A phenylalanine at the end of a strand, flanked by arginines and lying beside the hydrophobic face of a helix, was the most distinctive residue of the site on the target, a DUF1659 domain-containing protein from Clostridium.

Target sequence: MIIDNLKSLSLTIEIENGVNSKGEKIFKKRTFSGIRLDAPYENIYNVADAISEILETETGEFLLNKTISIEKTLDEE

Starting minibinder, 78 residues: SELSLVALSAYSAFIPPEDDEEEDEDAEELLRLFKRFVDKHESKVTSPAEKSAIRAVKNAKTASEFFSALRSFRRELQ

Modelled complex:
């Protein structure tokens, strides 16, 4: 059978980084690793929101990055 | 308070460094950001226990000390 495993979580905050030639906002990303695999989303959001509040530059989306492995289990004889 | 909510959220969401691990740049940045958050919000805090936890944050110099300080906001609620 095929199984998956959550391997890591990180938080990315989009930060305004100027505008392009069409006047559209450009964003850079700041990523914080080391999030517990069982962290409630509410706790992650509260931290992201607090960071956004104190940053000098406006922020965009808060992104949660998940790394998930997939593997095929071996059949037992 | 907002400070306690954010402090406990951070403590619950992030993996604290071990005592003998090298410093983590992300954790050190979180410390610097949280000190700024404390500076913005500390005037709204009246609880002596919360003030003690704020002092621990202000005195923290390492990621390990930071996570210990975050944990102390939990004791404020006991």
């Amino acid at each position: 059978m095929i199984i998956d495993n959550l391997k890591s979580l990180s938080l990315t905050i989009e930060i305004e980084n100027g505008v392009n030639s069409k006047g559209e906002k450009i964003f850079k990303k700041r990523t914080f690793s080391g999030i517990r695999l069982d962290a409630p989303y509410e706790n992650i959001y509260n931290v992201a929101d607090a960071i956004s509040e104190i940053l000098e530059t406006e922020t965009g989306e808060f992104l949660l990055n998940k790394t998930i492995s997939i593997e095929k289990t071996l059949d037992e004889e | 308070s907002e400070l306690s909510l954010v402090a406990l959220s951070a403590y619950s969401a992030f993996i604290p460094p071990e005592d003998d691990e090298e410093e983590d740049e992300d954790a050190e940045e979180l410390l610097r950001l949280f000190k700024r958050f404390v500076d913005k919000h500390e005037s709204k805090v009246t609880s002596p226990a919360e003030k003690s936890a704020i002092r621990a944050v202000k005195n923290a110099k390492t990621a390990s000390e930071f996570f210990s300080a975050l944990r102390s906001f939990r004791r404020e609620l006991q």

All structures and effects on binding were computed with a model, and none was measured.

At the start, binder helix 1 lay against target Asn43, Asn46 and Ala50, and the following loop ran along target Gly34 to Arg36. Binder helix 2 covered target Phe32, Ile51 and Ile54, with salt bridges to Arg30 and Glu53.

Round 1 introduced A10V/E29D/S72D. Binder Ala10 in helix 1 grazed target Val47, Glu29 in helix 2 touched Phe32 and paired with Arg30, and Ser72 in helix 4 had no lasting contact. The variant ranked better and became the current lead, carrying all three mutations forward. Val10 packed against Val47, and Asp29 kept the salt bridge but left Phe32. Binder Tyr11, Ser12 and Ala13 also gained contacts with target Arg36, Asn43 and Ile44, respectively. Helix 1 may have seated more snugly, although no mutation was tested alone.

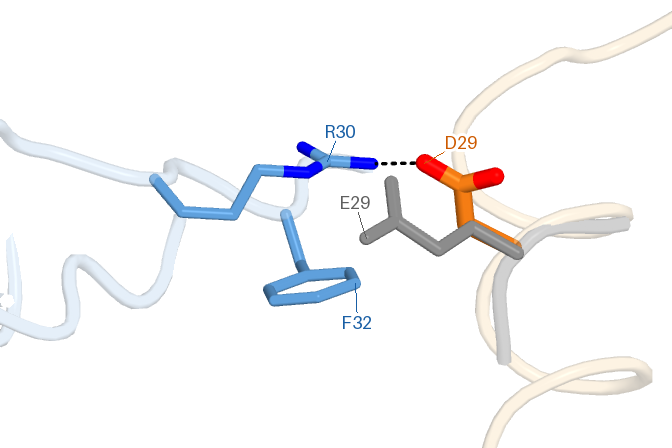
E29D beside target Arg30 and Phe32, with the old side chain gray, the new one orange and target residues blue. These views use one predicted model apiece and draw its polar contacts as dashes; some don't hold up in repeat predictions, and the text doesn't count them.

Round 2 tested A13D/L30Q/L33I. Binder Ala13, at the end of helix 1, touched target Asn43 and Ile44 and formed a backbone hydrogen bond with target Arg36. In helix 2, Leu30 and Leu33 rested on Phe32, with Leu33 also reaching Ile51 and Ile54. The variant came out far behind in the prediction. No reliable pose emerged, but polar groups are generally costly to bury against hydrophobic residues.

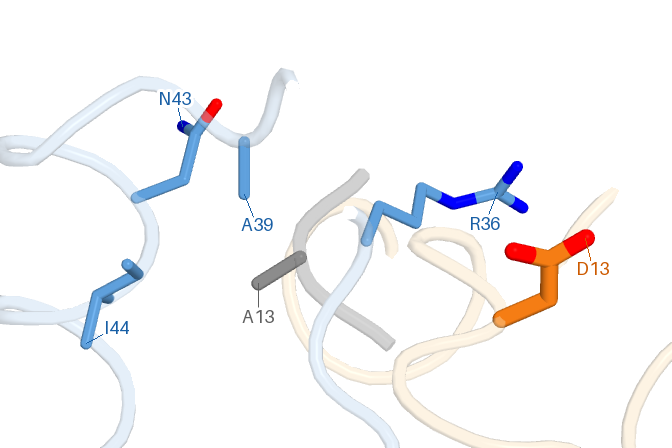
A13D laid onto the earlier design's pose, with target Arg36, Ala39, Asn43 and Ile44.

In round 3, V10I/D26E/L30K altered the binder's contacts with Val47 and Phe32 and replaced Asp26 of helix 2, which paired with target Arg30 and hydrogen-bonded to Ser33. This design was expected to be a much weaker binder. Its placement was uncertain; lysine may have suited Phe32 poorly, or glutamate may have overshot the aspartate's partners.

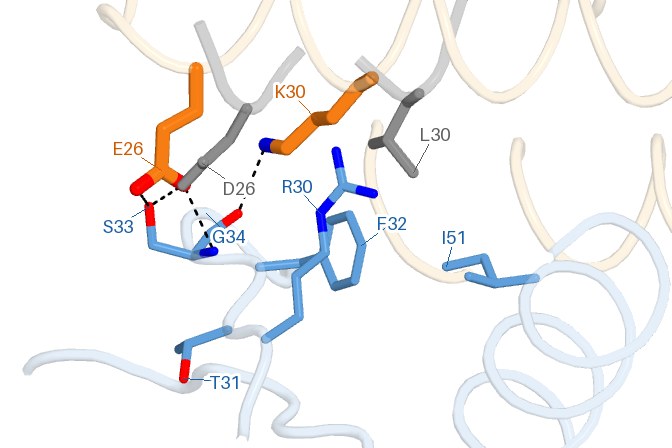
D26E and L30K with target Arg30, Phe32, Ser33 and Ile51.

Round 4 applied A13E/L30F/R36W. Besides Ala13 near target Ile44 and Leu30 on Phe32, it changed the binder's own Arg36 in helix 2, which lay against target Ile54 and hydrogen-bonded to its backbone. The design ranked far worse. All three side chains grew, suggesting crowding, but there was no dependable pose to confirm it.

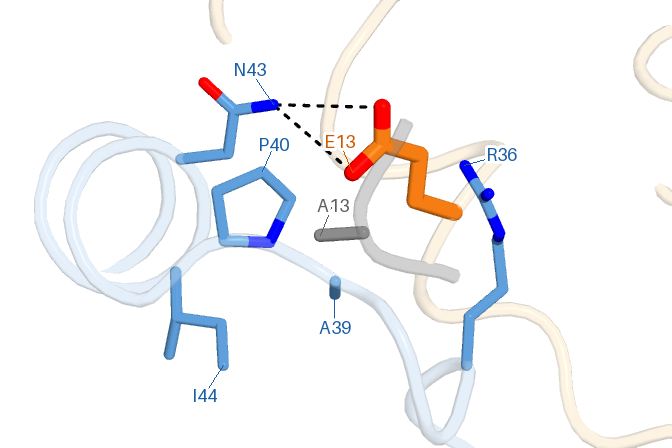
A13E among target Arg36, Ala39, Pro40, Asn43 and Ile44.

Round 5, A13L/P16A/R36Q, revisited binder Ala13 and Arg36 and added loop residue Pro16, which only brushed target Arg36. The prediction put it far behind the current lead. Leu13 kept the backbone bond and additionally reached target Ala39 and Val47, but binder Tyr11 and Phe14 lost their hydrogen bonds to target Arg36, and Gln36 made none to Ile54. The extra packing apparently did not offset these losses.

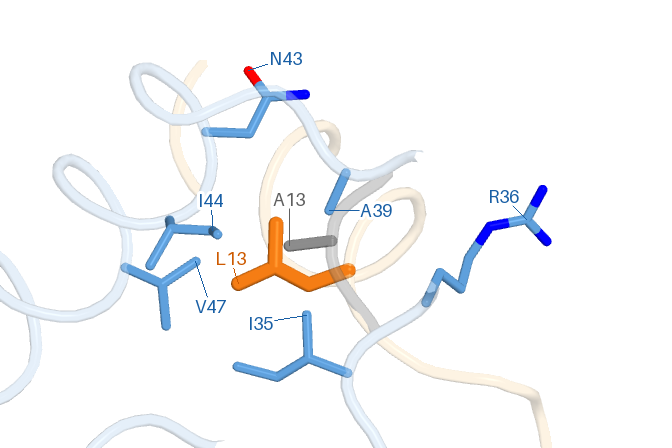
A13L with target Ile35, Arg36, Ala39, Asn43, Ile44 and Val47.

Round 6 made V38A/P48S, in binder helices 2 and 3, where neither residue had a persistent target contact. The variant ranked about the same and was not carried forward. The new side chains also stayed off the target, which probably explained the indifference.

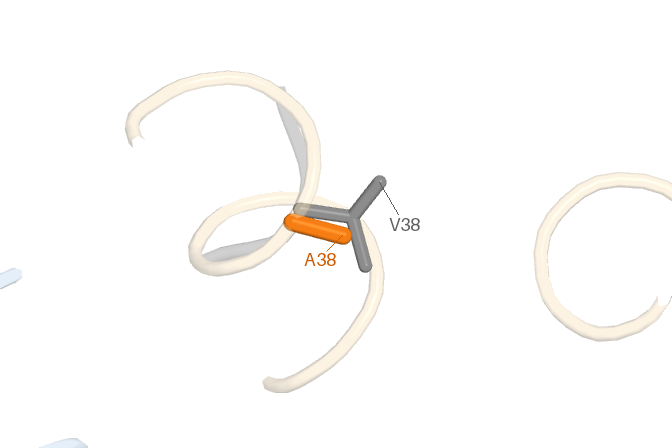
V38A, with no target residue near enough to draw.

Round 7 combined L5F/P16G. Binder Leu5 in helix 1 lay on target Asn46, while Pro16 skimmed target Arg36. A much weaker binder was predicted. Phe5 still met Asn46, but backbone hydrogen bonds to target Arg36 disappeared from binder Tyr11, Ser12 and Phe14, while Ile15 gained one. Proline may have helped hold the loop in shape, though its effect was not separated from that of Phe5.

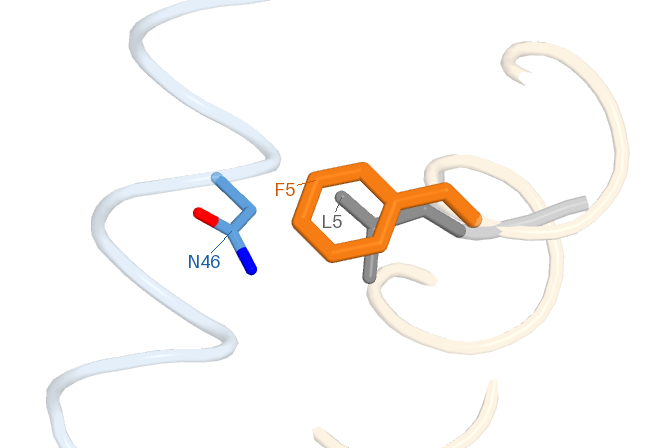
L5F next to target Asn46.

In round 8, A13W/L33V changed the binder alanine facing Asn43 and Ile44 and the leucine spanning Phe32, Ile51 and Ile54. The pair ranked far worse. The complex could not be modelled with confidence; tryptophan was plausibly too large for a spot where the backbones met, and valine too short for the leucine's role.

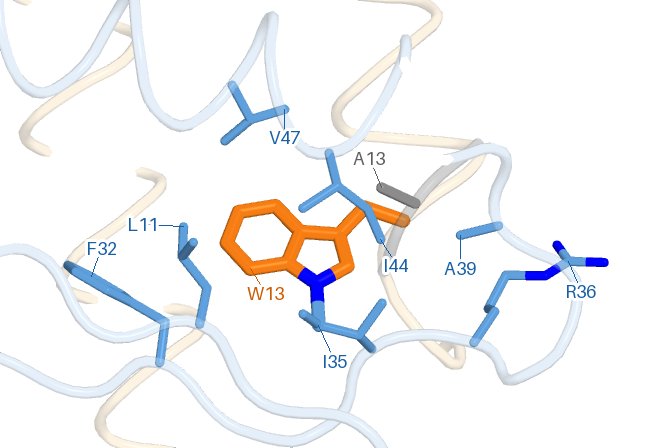
A13W amid target Leu11, Phe32, Ile35, Arg36, Ala39, Ile44 and Val47.

Round 9 examined F14Y/P16S/D26E. Binder Phe14 reached from the loop to target Phe32, Ile35 and Val47, Pro16 bordered target Arg36, and Asp26 engaged Arg30 and Ser33. The variant fell far behind in the prediction and yielded no trustworthy pose. Burying a tyrosine hydroxyl among nonpolar residues was one possible cost, alongside a looser loop and a longer acid.

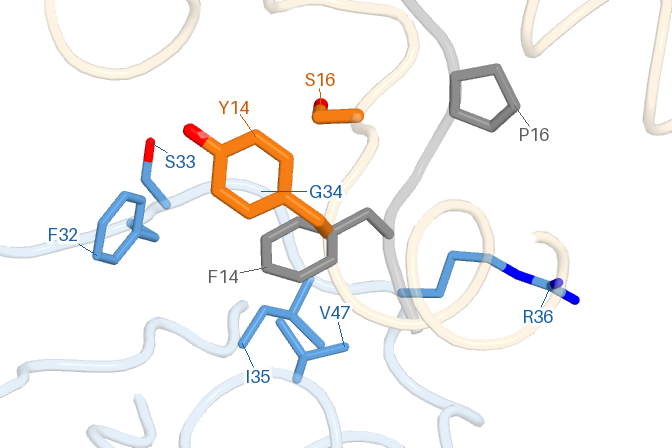
F14Y and P16S with target Phe32 to Arg36 and Val47.

Round 10 brought S9Q/F37L. Binder Ser9 in helix 1 touched target Asn43 and hydrogen-bonded to Asn46, and Phe37 in helix 2 covered Ala50 and Ile54. The result was expected to bind much more weakly. Gln9 exchanged the Asn46 bond for a backbone hydrogen bond to Asn43, Leu37 no longer reached Ala50, and binder Leu5 came off Asn46. Adding bulk at one point and removing it at another may have spoiled the fit along the target helix.

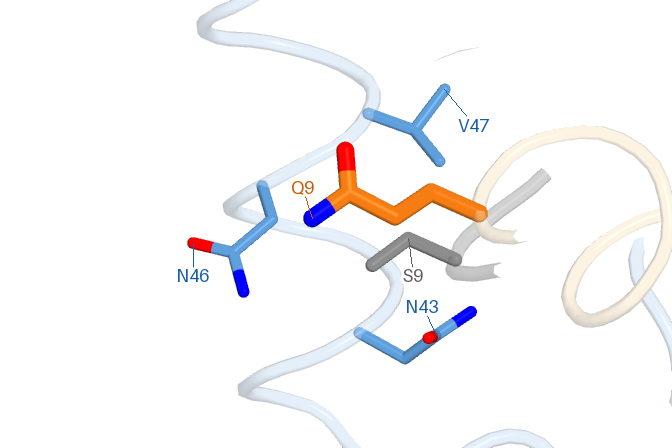
S9Q facing target Asn43, Asn46 and Val47.

Round 11 paired S12R/L30F. Binder Ser12 in helix 1 contacted Asn43 and made a backbone hydrogen bond to target Arg36, while Leu30 sat on Phe32. This variant ranked far below the current lead. Arg12 retained only Asn43. Phe30 extended to target Val47 and Ile51, but binder Asp26 lost its hold on Phe32 and Ser33, suggesting that the larger ring displaced that part of helix 2.

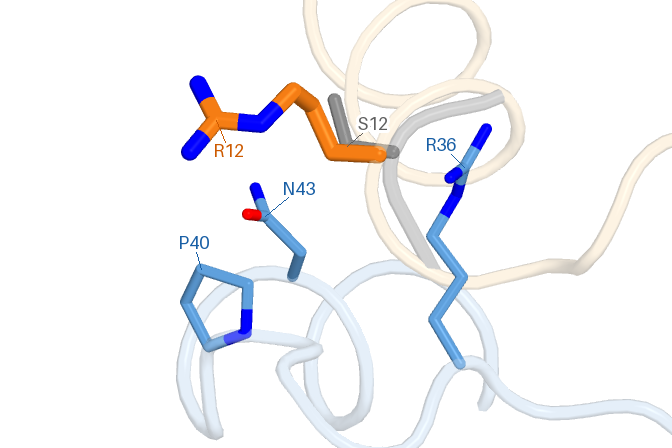
S12R near target Arg36, Pro40 and Asn43.

Round 12, L5F/V10A/I15L, changed the binder residues on Asn46 and Val47 together with loop residue Ile15, which lay across target Gly34, Ile35 and Arg36 and shared a backbone hydrogen bond with Gly34. It came out far behind in the prediction. Phe5 stayed on Asn46, Ala10 scarcely reached Val47, and Leu15 kept the backbone bond but packed only against Arg36. Thinner packing was a likely cause.

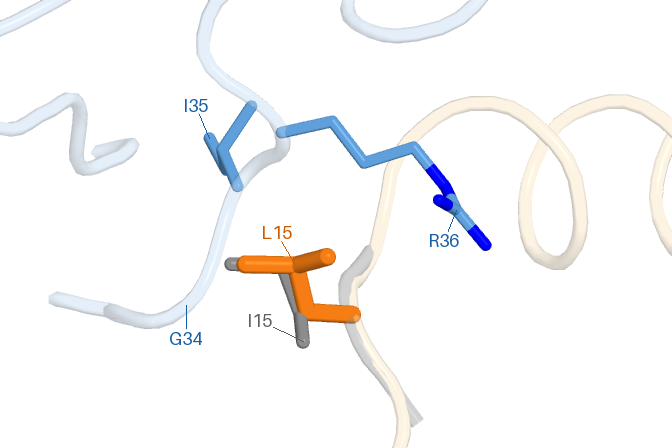
I15L alongside target Gly34, Ile35 and Arg36.

In round 13, V6I/I15A replaced binder Val6, which met target Ala50 from helix 1, and the same loop isoleucine. Predicted binding was much weaker. Ile6 added Asn46, which binder Leu5 lost. Ala15 formed a backbone hydrogen bond to target Arg36 but gave up the packing and the Gly34 bond, so the isoleucine may have kept the two loops aligned.

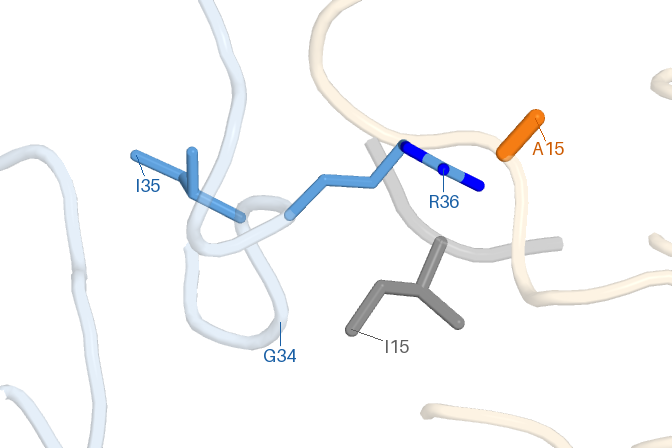
I15A opposite target Gly34, Ile35 and Arg36.

Round 14 tried Y11E/K40N. Binder Tyr11 in helix 1 had a backbone hydrogen bond to target Arg36, and Lys40 in helix 2 formed a salt bridge with Glu53. The design ranked worse. Glu11 only grazed target Arg36 despite its opposite charge, and Asn40 left Glu53 for a marginal contact with Ile54. Either lost polar interaction could have contributed.

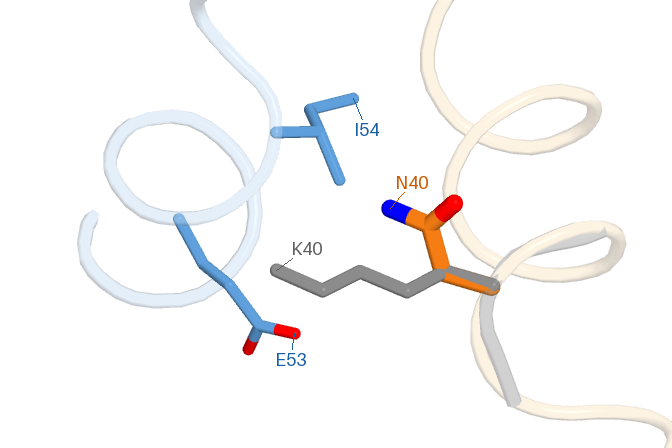
K40N with target Glu53 and Ile54.

Round 15 tested S12E/I15V/L33V, at the binder positions resting on Asn43, the target loop and the Phe32 patch, respectively. It trailed the current lead by a wide margin in the prediction. Glu12 made only glancing contacts, Val15 lost Ile35, and Val33 lost Phe32. Binder Tyr11 and Phe14 also lost their bonds to target Arg36. The valines seemed too short to span these surfaces, though the glutamate may have shared the blame.

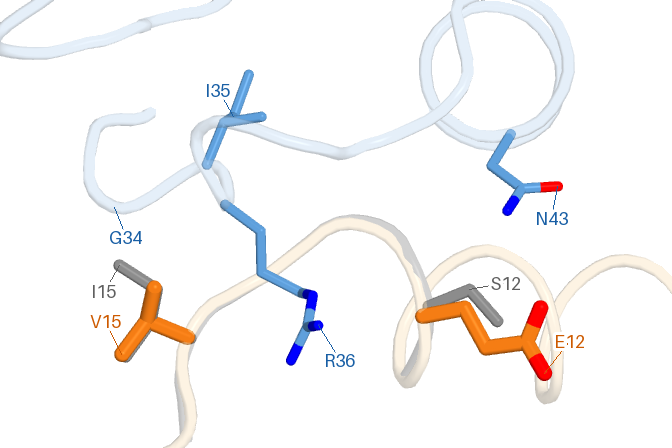
I15V and S12E with target Gly34, Ile35, Arg36 and Asn43.

Round 16 introduced S12A/A69V. Binder Ser12 contacted target Asn43 and Arg36, whereas Ala69 in helix 4 had no stable contact. The variant was expected to be a stronger binder and became the current lead. Ala12 stayed on Asn43 without the backbone bond to Arg36, and Val69 remained off the target, so the contacts did not explain the gain. Alanine's preference for helices may have helped.

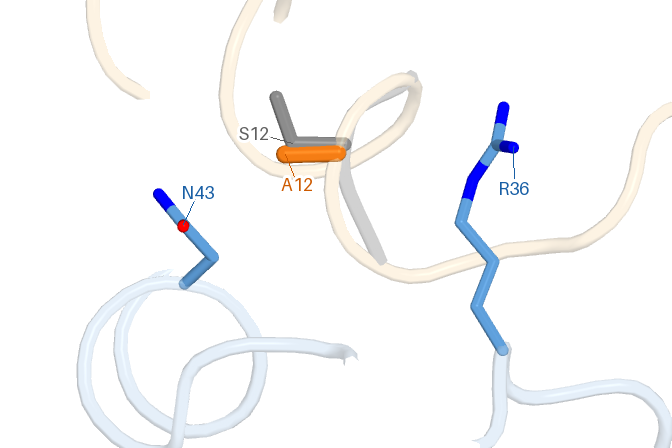
S12A beside target Arg36 and Asn43.

That design, A10V/S12A/E29D/A69V/S72D relative to the start, was the best overall. It ranked far better than the starting binder, and its interface was predicted with confidence.

Final sequence: SELSLVALSVYAAFIPPEDDEEEDEDAEDLLRLFKRFVDKHESKVTSPAEKSAIRAVKNAKTASEFFSVLRDFRRELQ

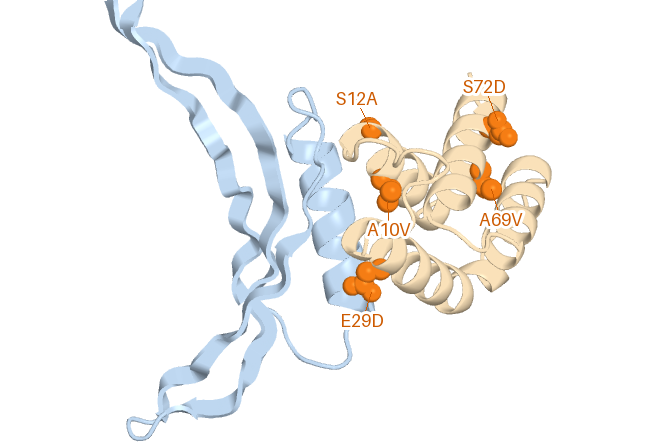
The whole final complex, with the target pale blue, the binder pale orange and side chains that differ from the start as orange spheres.

The predictions favored a binder with a closely fitted hydrophobic center: Phe14, Leu30 and Leu33 around target Phe32, Val6, Val10 and Phe37 along Val47, Ala50 and Ile54, and Ile15 across the target loop. They also favored small residues at binder positions 9, 12 and 13, backbone hydrogen bonds to target Gly34 and Arg36, and retention of binder Pro16. At the edges, the preferred design placed short acids, Asp26 and Asp29, against target Arg30, its Lys40 and His41 against Glu53, and its own Arg36 on the backbone of Ile54.

Designs ranked lower when they carried bulky or charged residues at binder positions 12 or 13, polar or aromatic residues at 30, substitutes for Ile15, Pro16 or Leu33, or a longer acid at 26. Because mutations always came in groups, these are patterns to avoid, and the cost at any single position remained an inference.